A tryptophan on a helix, among leucines and other aromatic side chains, marked this site on a GSKIP domain-containing protein from Pichia. The binder was a nanobody, numbered sequentially along its chain rather than by an antibody scheme. All structures and binding outcomes were computed, with no experiment behind them.

Target sequence: MSEVFCLKEYQFIVDNYTKLKYLEPLITKIELVKSDHSSSHLKVTWIEQVSERVFVDHEGWYVNPSEKYPTFEALAMKRSGGYHVKWGEALTERLNELDQLESD

Starting nanobody: QVQLQESGGGLVQAGGSLRLSCAASEHIFGSAYTGWFRQAPGKEREFVAAIYLANGSTYYADSVKGRFTISRDNAKRTQYLQMSSLKPEDTAVYYCAAISAYRGSILNIRGVYWGQGTQVTVSS

The predicted pose of the binder on its target:
Amino acid sequence: MSEVFCLKEYQFIVDNYTKLKYLEPLITKIELVKSDHSSSHLKVTWIEQVSERVFVDHEGWYVNPSEKYPTFEALAMKRSGGYHVKWGEALTERLNELDQLESD
Amino acid sequence: QVQLQESGGGLVQAGGSLRLSCAASEHIFGSAYTGWFRQAPGKEREFVAAIYLANGSTYYADSVKGRFTISRDNAKRTQYLQMSSLKPEDTAVYYCAAISAYRGSILNIRGVYWGQGTQVTVSS
Repeated sequence: MSEVFCLKEYQFIVDNYTKLKYLEPLITKIELVKSDHSSSHLKVTWIEQVSERVFVDHEGWYVNPSEKYPTFEALAMKRSGGYHVKWGEALTERLNELDQLESD
Repeated sequence: QVQLQESGGGLVQAGGSLRLSCAASEHIFGSAYTGWFRQAPGKEREFVAAIYLANGSTYYADSVKGRFTISRDNAKRTQYLQMSSLKPEDTAVYYCAAISAYRGSILNIRGVYWGQGTQVTVSS
């Protein structure tokens, strides 16, 4: 697995959940942990105040490598009940933003 | 031009049931989800339920989970919201929506078509 690919994927997720207002309520904290000696990963603190190490490879996103998901969102919905519950609120806020940008 | 048309709203007693329908006037390319949202007077629009078209996965707000069921008939281009055990707090205008998103990601929502809304009133 290309380390450059993984770091780009990690950084994209961190950027979205730290910069986009409608996504901020879904996750308490998210940070990229770079390592010289082992795989880099995300340290994700879910709404439940539990932290997990989250990885990506060409097969998907995972906490447990025996259970991989095609997107970070799919993993988050499985790992955090609070993420799943608040997902609809985030969707609604985004749709309201799109309505205002189109101004028709 | 795509139009979404809701039907099935009305007045119902608490504990009762209603089935809402939403029909699309033509095929909507690029939709990843279809769903229902609601808005009570003086409140912001809130999420009720959605279905991911690629695999049929369903999503519900906590306030309706176990009471409402979303489903879809692709042949008729129609989605349904079966509402049961209705409460006065469910009173709102209900809107259906067709939502463009890349691979079901809320990071890549590109657009939405809204219906006109149908009133649901639940009396105590």

That tryptophan, W87, lay against the binder's Y33, F47, Y59 and I106. Framework residues and CDR3 together covered the target's L91 and L95, while CDR3 also reached its F12, N16 and L23. Each trial altered the template, the best design so far, and was compared with it.

The first trial was Y33R+I99G+S105K. Y33, in CDR1, had packed on the target's W87; in CDR3, I99 had covered L91 and L95, and S105 had grazed E73. Our model estimated that these substitutions greatly diminished binding. No reliable pose emerged, perhaps because nonpolar packing was traded for charge and an empty space.

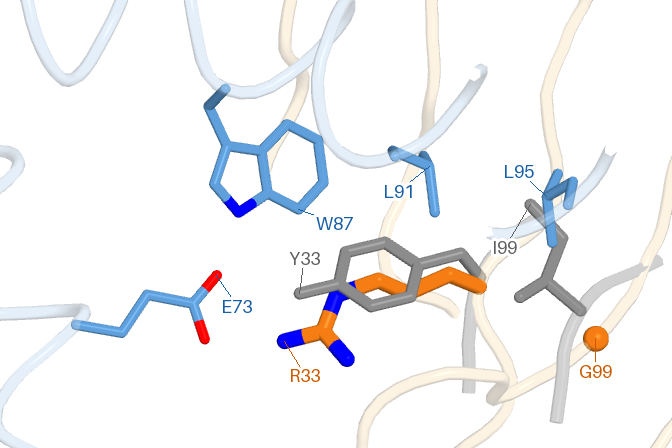
I99G and Y33R near target E73, W87, L91 and L95, with old side chains gray, new ones orange and target residues blue. In every panel, a dashed line is a polar contact in that particular model; the description keeps to bonds found in a majority of the models.

V112I enlarged a CDR3 side chain that had rested on the target's L95. With it, the modelled complex seemed far more loosely bound. The binder could not be placed confidently, so no contacts explained why so small a change mattered; crowding was one possibility.

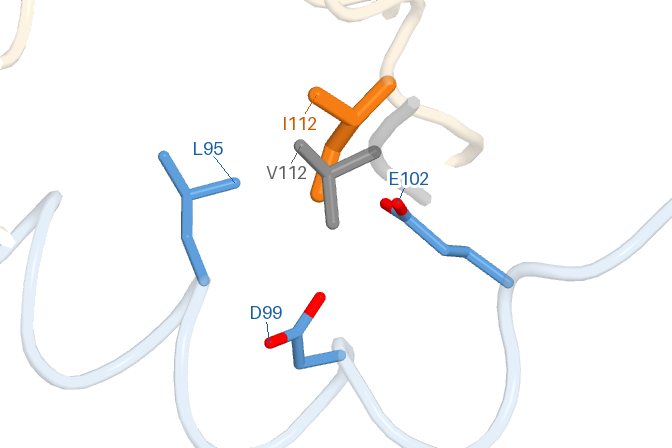
V112I beside target L95, D99 and E102.

N108F replaced a CDR3 asparagine that had no steady partner. Modeling suggested that the binder gained affinity, and this variant became the template. F108 packed on the target's F12, and the new aromatic contact apparently outweighed the binder's W114 losing its packing on D99.

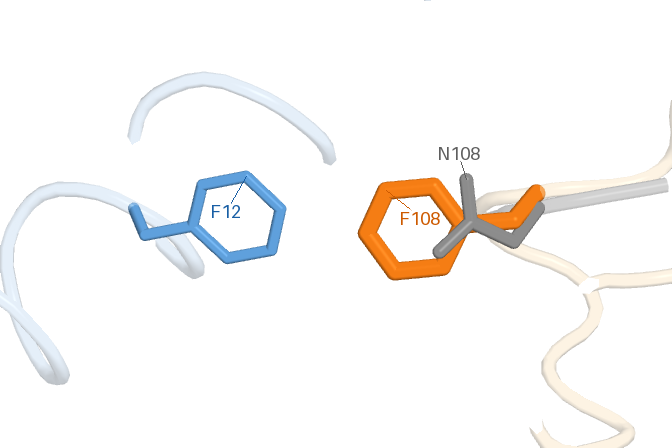
N108F beside target F12.

Next came I106N+I109L+G111D, all in CDR3. I106 had packed on the target's L23, E73, W87, A90 and L91, with backbone hydrogen bonds to Y22 and E73. I109 had touched L91 and R94, and G111 had skimmed L98. Against the template, the predicted advantage lay heavily with the template. No dependable pose formed; a polar amide at 106 plausibly suited that largely nonpolar patch poorly.

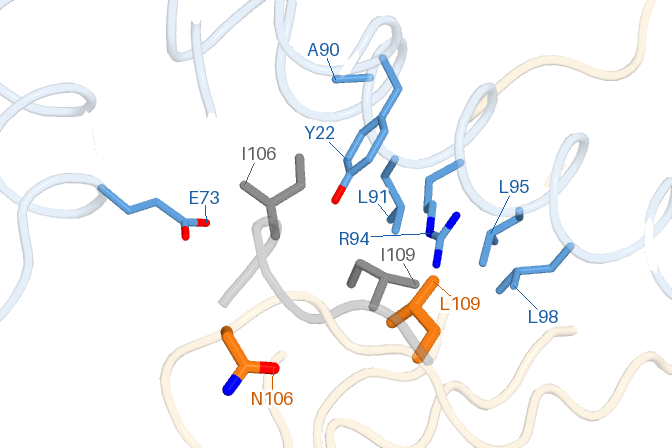
I106N and I109L near target Y22, E73, A90, L91, R94, L95 and L98.

T58P+L107F+F108N changed a CDR2 threonine without steady contacts, the F108 that met the target's F12, and L107, which had packed on N16, Y17 and L23. The computed outcome was strongly negative for binding. F107 turned toward the target's L26, W87, A90 and L91, N108 only brushed F12, and the binder's I106 lost its backbone bond to E73. Moving the ring one position evidently did not preserve the loop's fit.

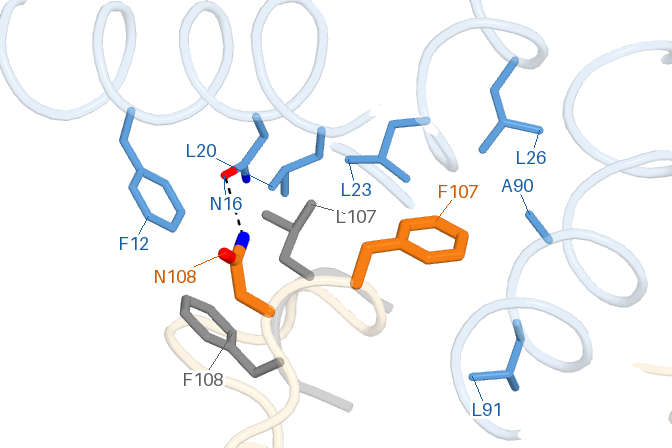
L107F and F108N near target F12, N16, L20, L23, L26, A90 and L91.

G104N added a side chain where CDR3 had barely reached the target's E73. The prediction: a worse binder. N104 remained just as marginal, and no contact loss accounted for the result. The loop may have needed glycine's backbone freedom.

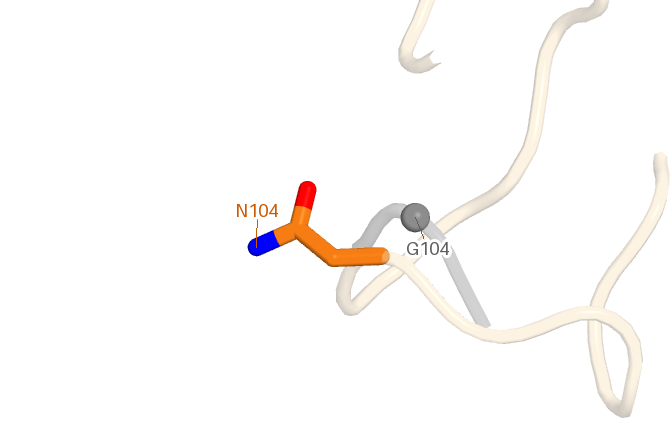
G104N, with no target residue close enough to draw.

In Y59H+S105A+L107K, CDR2's Y59 had packed on the target's M77 and W87, S105 had hydrogen-bonded to E73, and L107 had lain against N16, Y17 and L23. Our model estimated that the combination sharply weakened binding. H59 kept its partners, but K107 moved to the target's L20 and R94, and both A105 and I106 lacked their former bonds to E73. Lysine was probably a poor substitute for leucine's nonpolar packing.

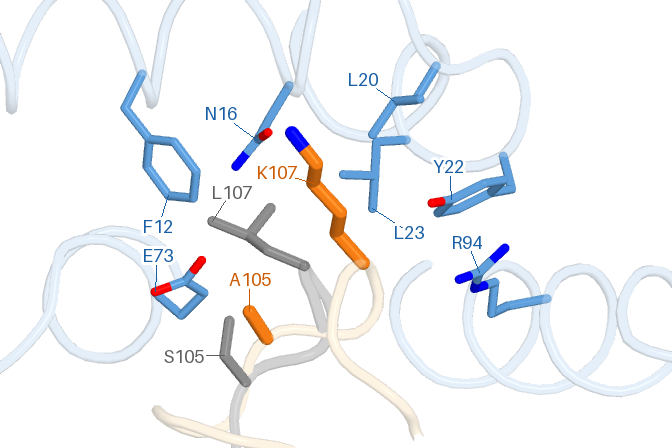
L107K and S105A near target F12, N16, L20, Y22, L23, E73 and R94.

F108V shrank the side chain on the target's F12. With this substitution, the predicted complex seemed much looser. V108 touched N16 instead, while the binder's I106 left L23 and A90 and its Y33 left W87. Hydrophobicity alone appeared insufficient without the ring's reach.

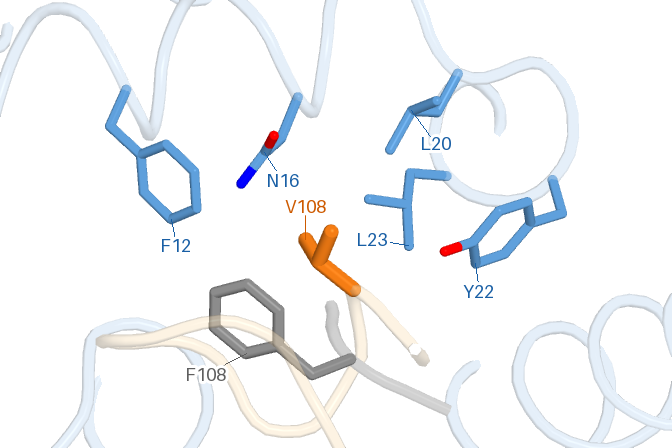
F108V near target F12, N16, L20, Y22 and L23.

A54S+S105L+I109A altered a CDR2 position without steady contacts, the serine bonded to the target's E73, and the isoleucine packed on L91 and R94. Modeling suggested that the binder gained affinity, and all three substitutions entered the template. The pose shifted: L105 packed on the target's T71 and E73, and A109 kept only a backbone bond to R94. The binder's Y102 reached F12 and its R103 formed a salt bridge with E9, although its Y33 left W87 and its R45 lost a salt bridge with D99. A reseated CDR3 probably helped, but no substitution could be credited alone.

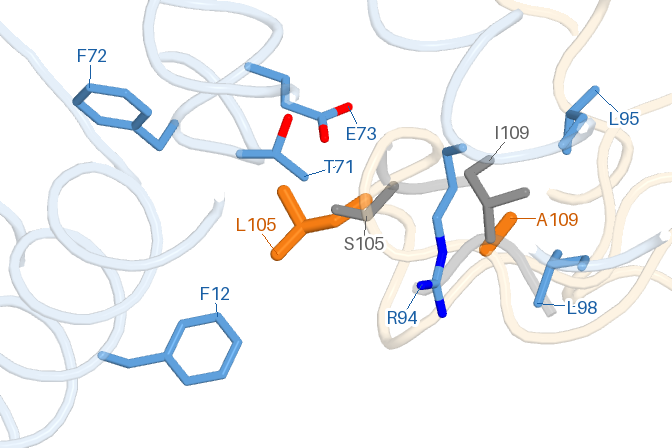
I109A and S105L near target F12, T71, F72, E73, R94, L95 and L98.

I106R+A109Q+Y113N followed. I106 had packed on the target's W87 and L91, A109 had bonded to R94, and Y113 had no steady partner. In the predicted comparison, the template won by a wide margin. The variant found no credible pose, consistent with a charge being unwelcome against tryptophan and leucine.

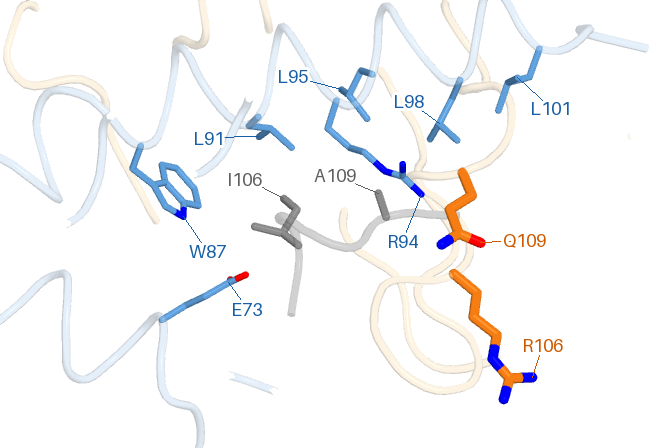
I106R and A109Q near target E73, W87, L91, R94, L95, L98 and L101.

F29S+N55D+S100E changed one residue in each CDR, none in steady contact with the target. The computed outcome was positive for binding, and the variant became the template. The new residues made no steady contacts either, leaving the gain unexplained; loop shape or added negative charge may have contributed.

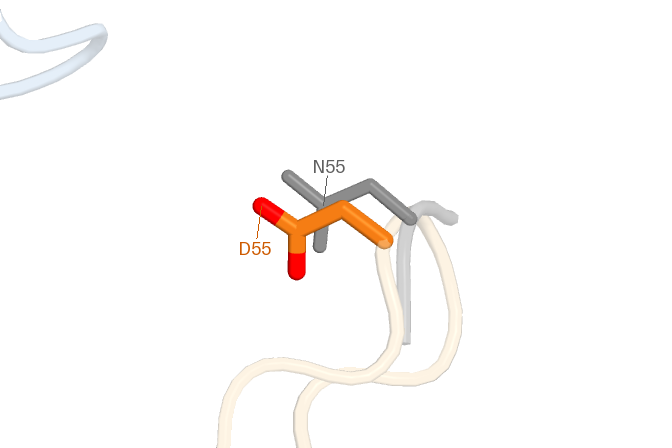
N55D, with no target residue close enough to draw.

F108L+A109W+R110D rewrote a stretch of CDR3. F108 by then packed on the target's F12, N16, Y17 and L23, A109 bonded to R94, and R110 grazed R94 and L98. The prediction: a much worse binder. No pose was trustworthy, and either losing the ring at 108 or adding bulk at 109 could have disturbed the fit.

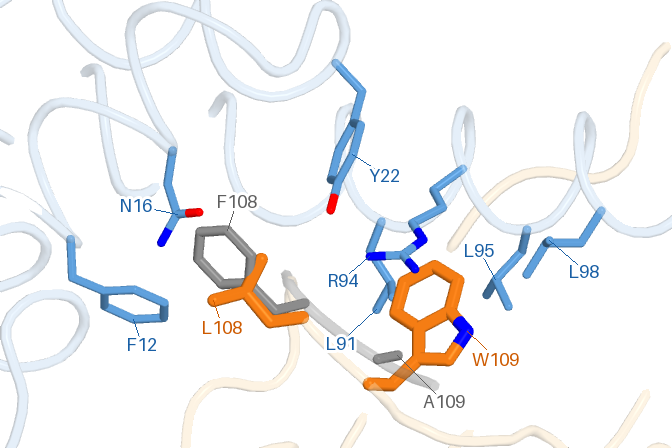
F108L and A109W near target F12, N16, Y22, L91, R94, L95 and L98.

Y59H+L105M+L107A involved Y59, on the target's M77 and W87, and L105, on T71 and E73. L107 now nestled among L23, E73, W87, A90 and L91, its backbone bonded to Y22 and E73. Our model estimated that the set greatly reduced binding. H59 held its contacts, M105 swung to the target's F12, and A107 made only glancing ones, while the binder's F108 left N16 and Y17. Alanine was probably too small to anchor the loop.

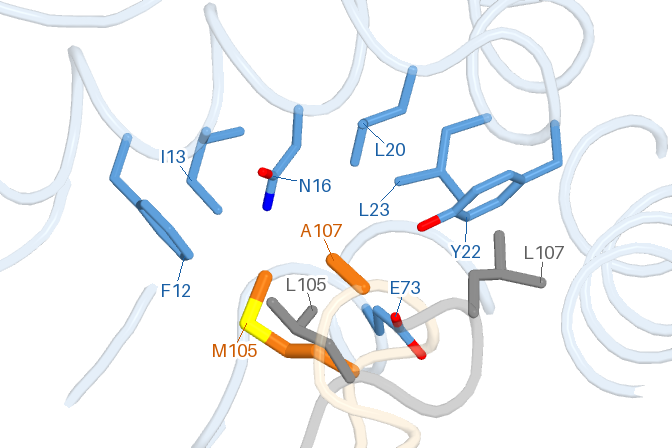
L107A and L105M near target F12, I13, N16, L20, Y22, L23 and E73.

R110F replaced the CDR3 arginine that skimmed the target's R94 and L98. With it, the modelled complex seemed more loosely bound. F110 skimmed the same residues, so contacts offered no explanation; the ring may simply have stayed exposed.

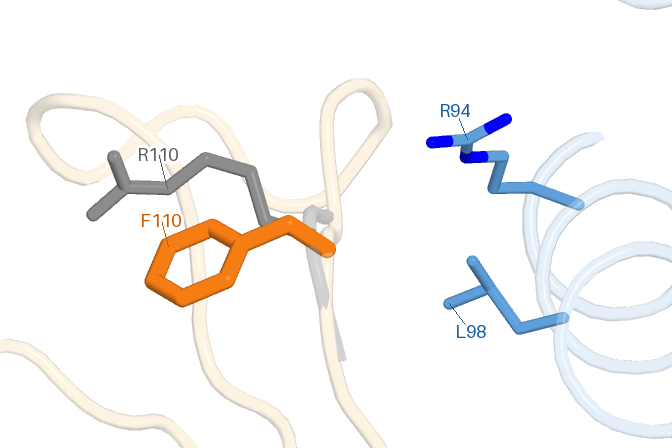
R110F beside target R94 and L98.

L107F+F108N+A109L changed the leucine beside the target's W87 and L91, the ring on F12, and the alanine bonded to R94. Modeling suggested that the binder lost much of its affinity. F107 moved onto the target's F12, N16, Y17, L20, Y22 and L23, N108 scarcely reached F12, and L109 packed on R94 and L98. F107 seemed to take over F108's patch at the cost of vacating its own.

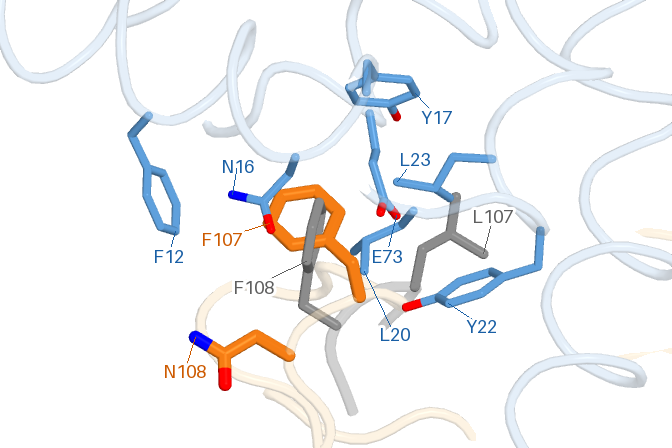
L107F and F108N near target F12, N16, Y17, L20, Y22, L23 and E73.

Y59R+L107R+F108W replaced residues packed on the target's M77 and W87, on W87 and L91, and around F12, respectively. The predicted advantage went decisively to the template. In a shifted pose, R59 kept its partners, R107 turned toward the target's D15, N16, L20 and R94, and W108 barely met F12 and N16. Arginine may have sought polar partners, while the larger ring failed to settle.

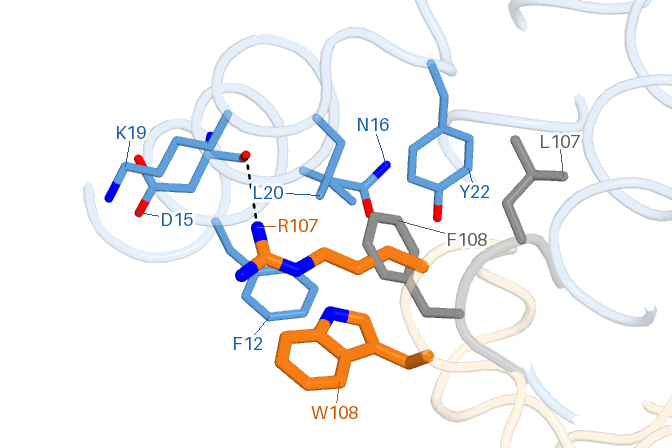
L107R and F108W near target F12, D15, N16, K19, L20 and Y22.

G104P+F108W+G111V replaced the ring on the target's F12 and two glycines, one grazing T71 and E73, the other L98. The computed outcome was strongly negative for binding. No confident placement resulted; a stiffer loop carrying a bulkier ring may have been unable to fit.

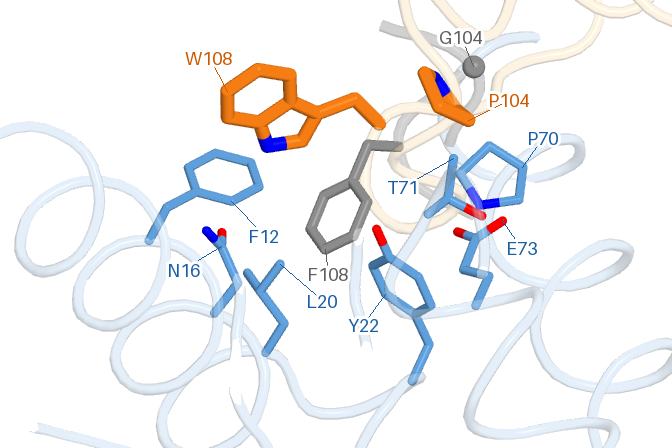
F108W and G104P near target F12, N16, L20, Y22, P70, T71 and E73.

The best design carried F29S+A54S+N55D+S100E+S105L+N108F+I109A. It had a confidently modelled interface and was predicted to bind far better than the starting nanobody.

Final sequence: QVQLQESGGGLVQAGGSLRLSCAASEHISGSAYTGWFRQAPGKEREFVAAIYLSDGSTYYADSVKGRFTISRDNAKRTQYLQMSSLKPEDTAVYYCAAIEAYRGLILFARGVYWGQGTQVTVSS

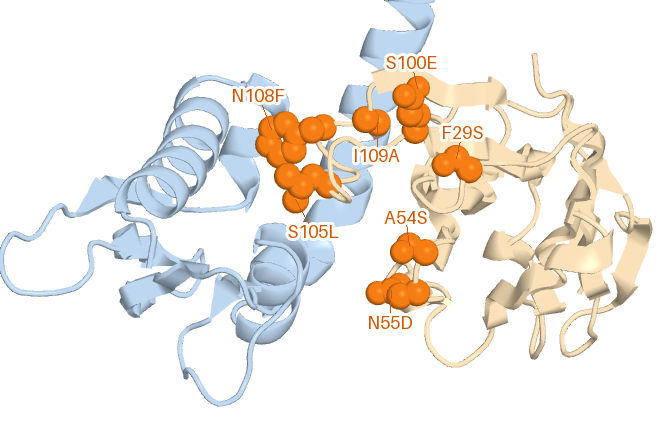
The final complex, target pale blue and binder pale orange, with side chains that differ from the start as orange spheres.

The predictions favored a nonpolar CDR3 core: isoleucine at 106 against the target's W87 and L91, leucine at 107 among L23, W87, A90 and L91, and phenylalanine at 108 on F12, N16, Y17 and L23. Only at 108 did single substitutions confirm the preference. Backbone bonds to the target's Y22, E73 and R94 held this loop, with the binder's L105 on T71, R103 paired with E9, and a small A109. The binder's F37, F47, Y59, I99, V112 and W114 covered the target's M77 and its helix from W87 to D99.

The predictions disfavored replacing glycine 104, enlarging V112 and putting phenylalanine at 110. They also disfavored polar or charged side chains at 106 and 107, and any resizing of L107, though those were tested only in combinations.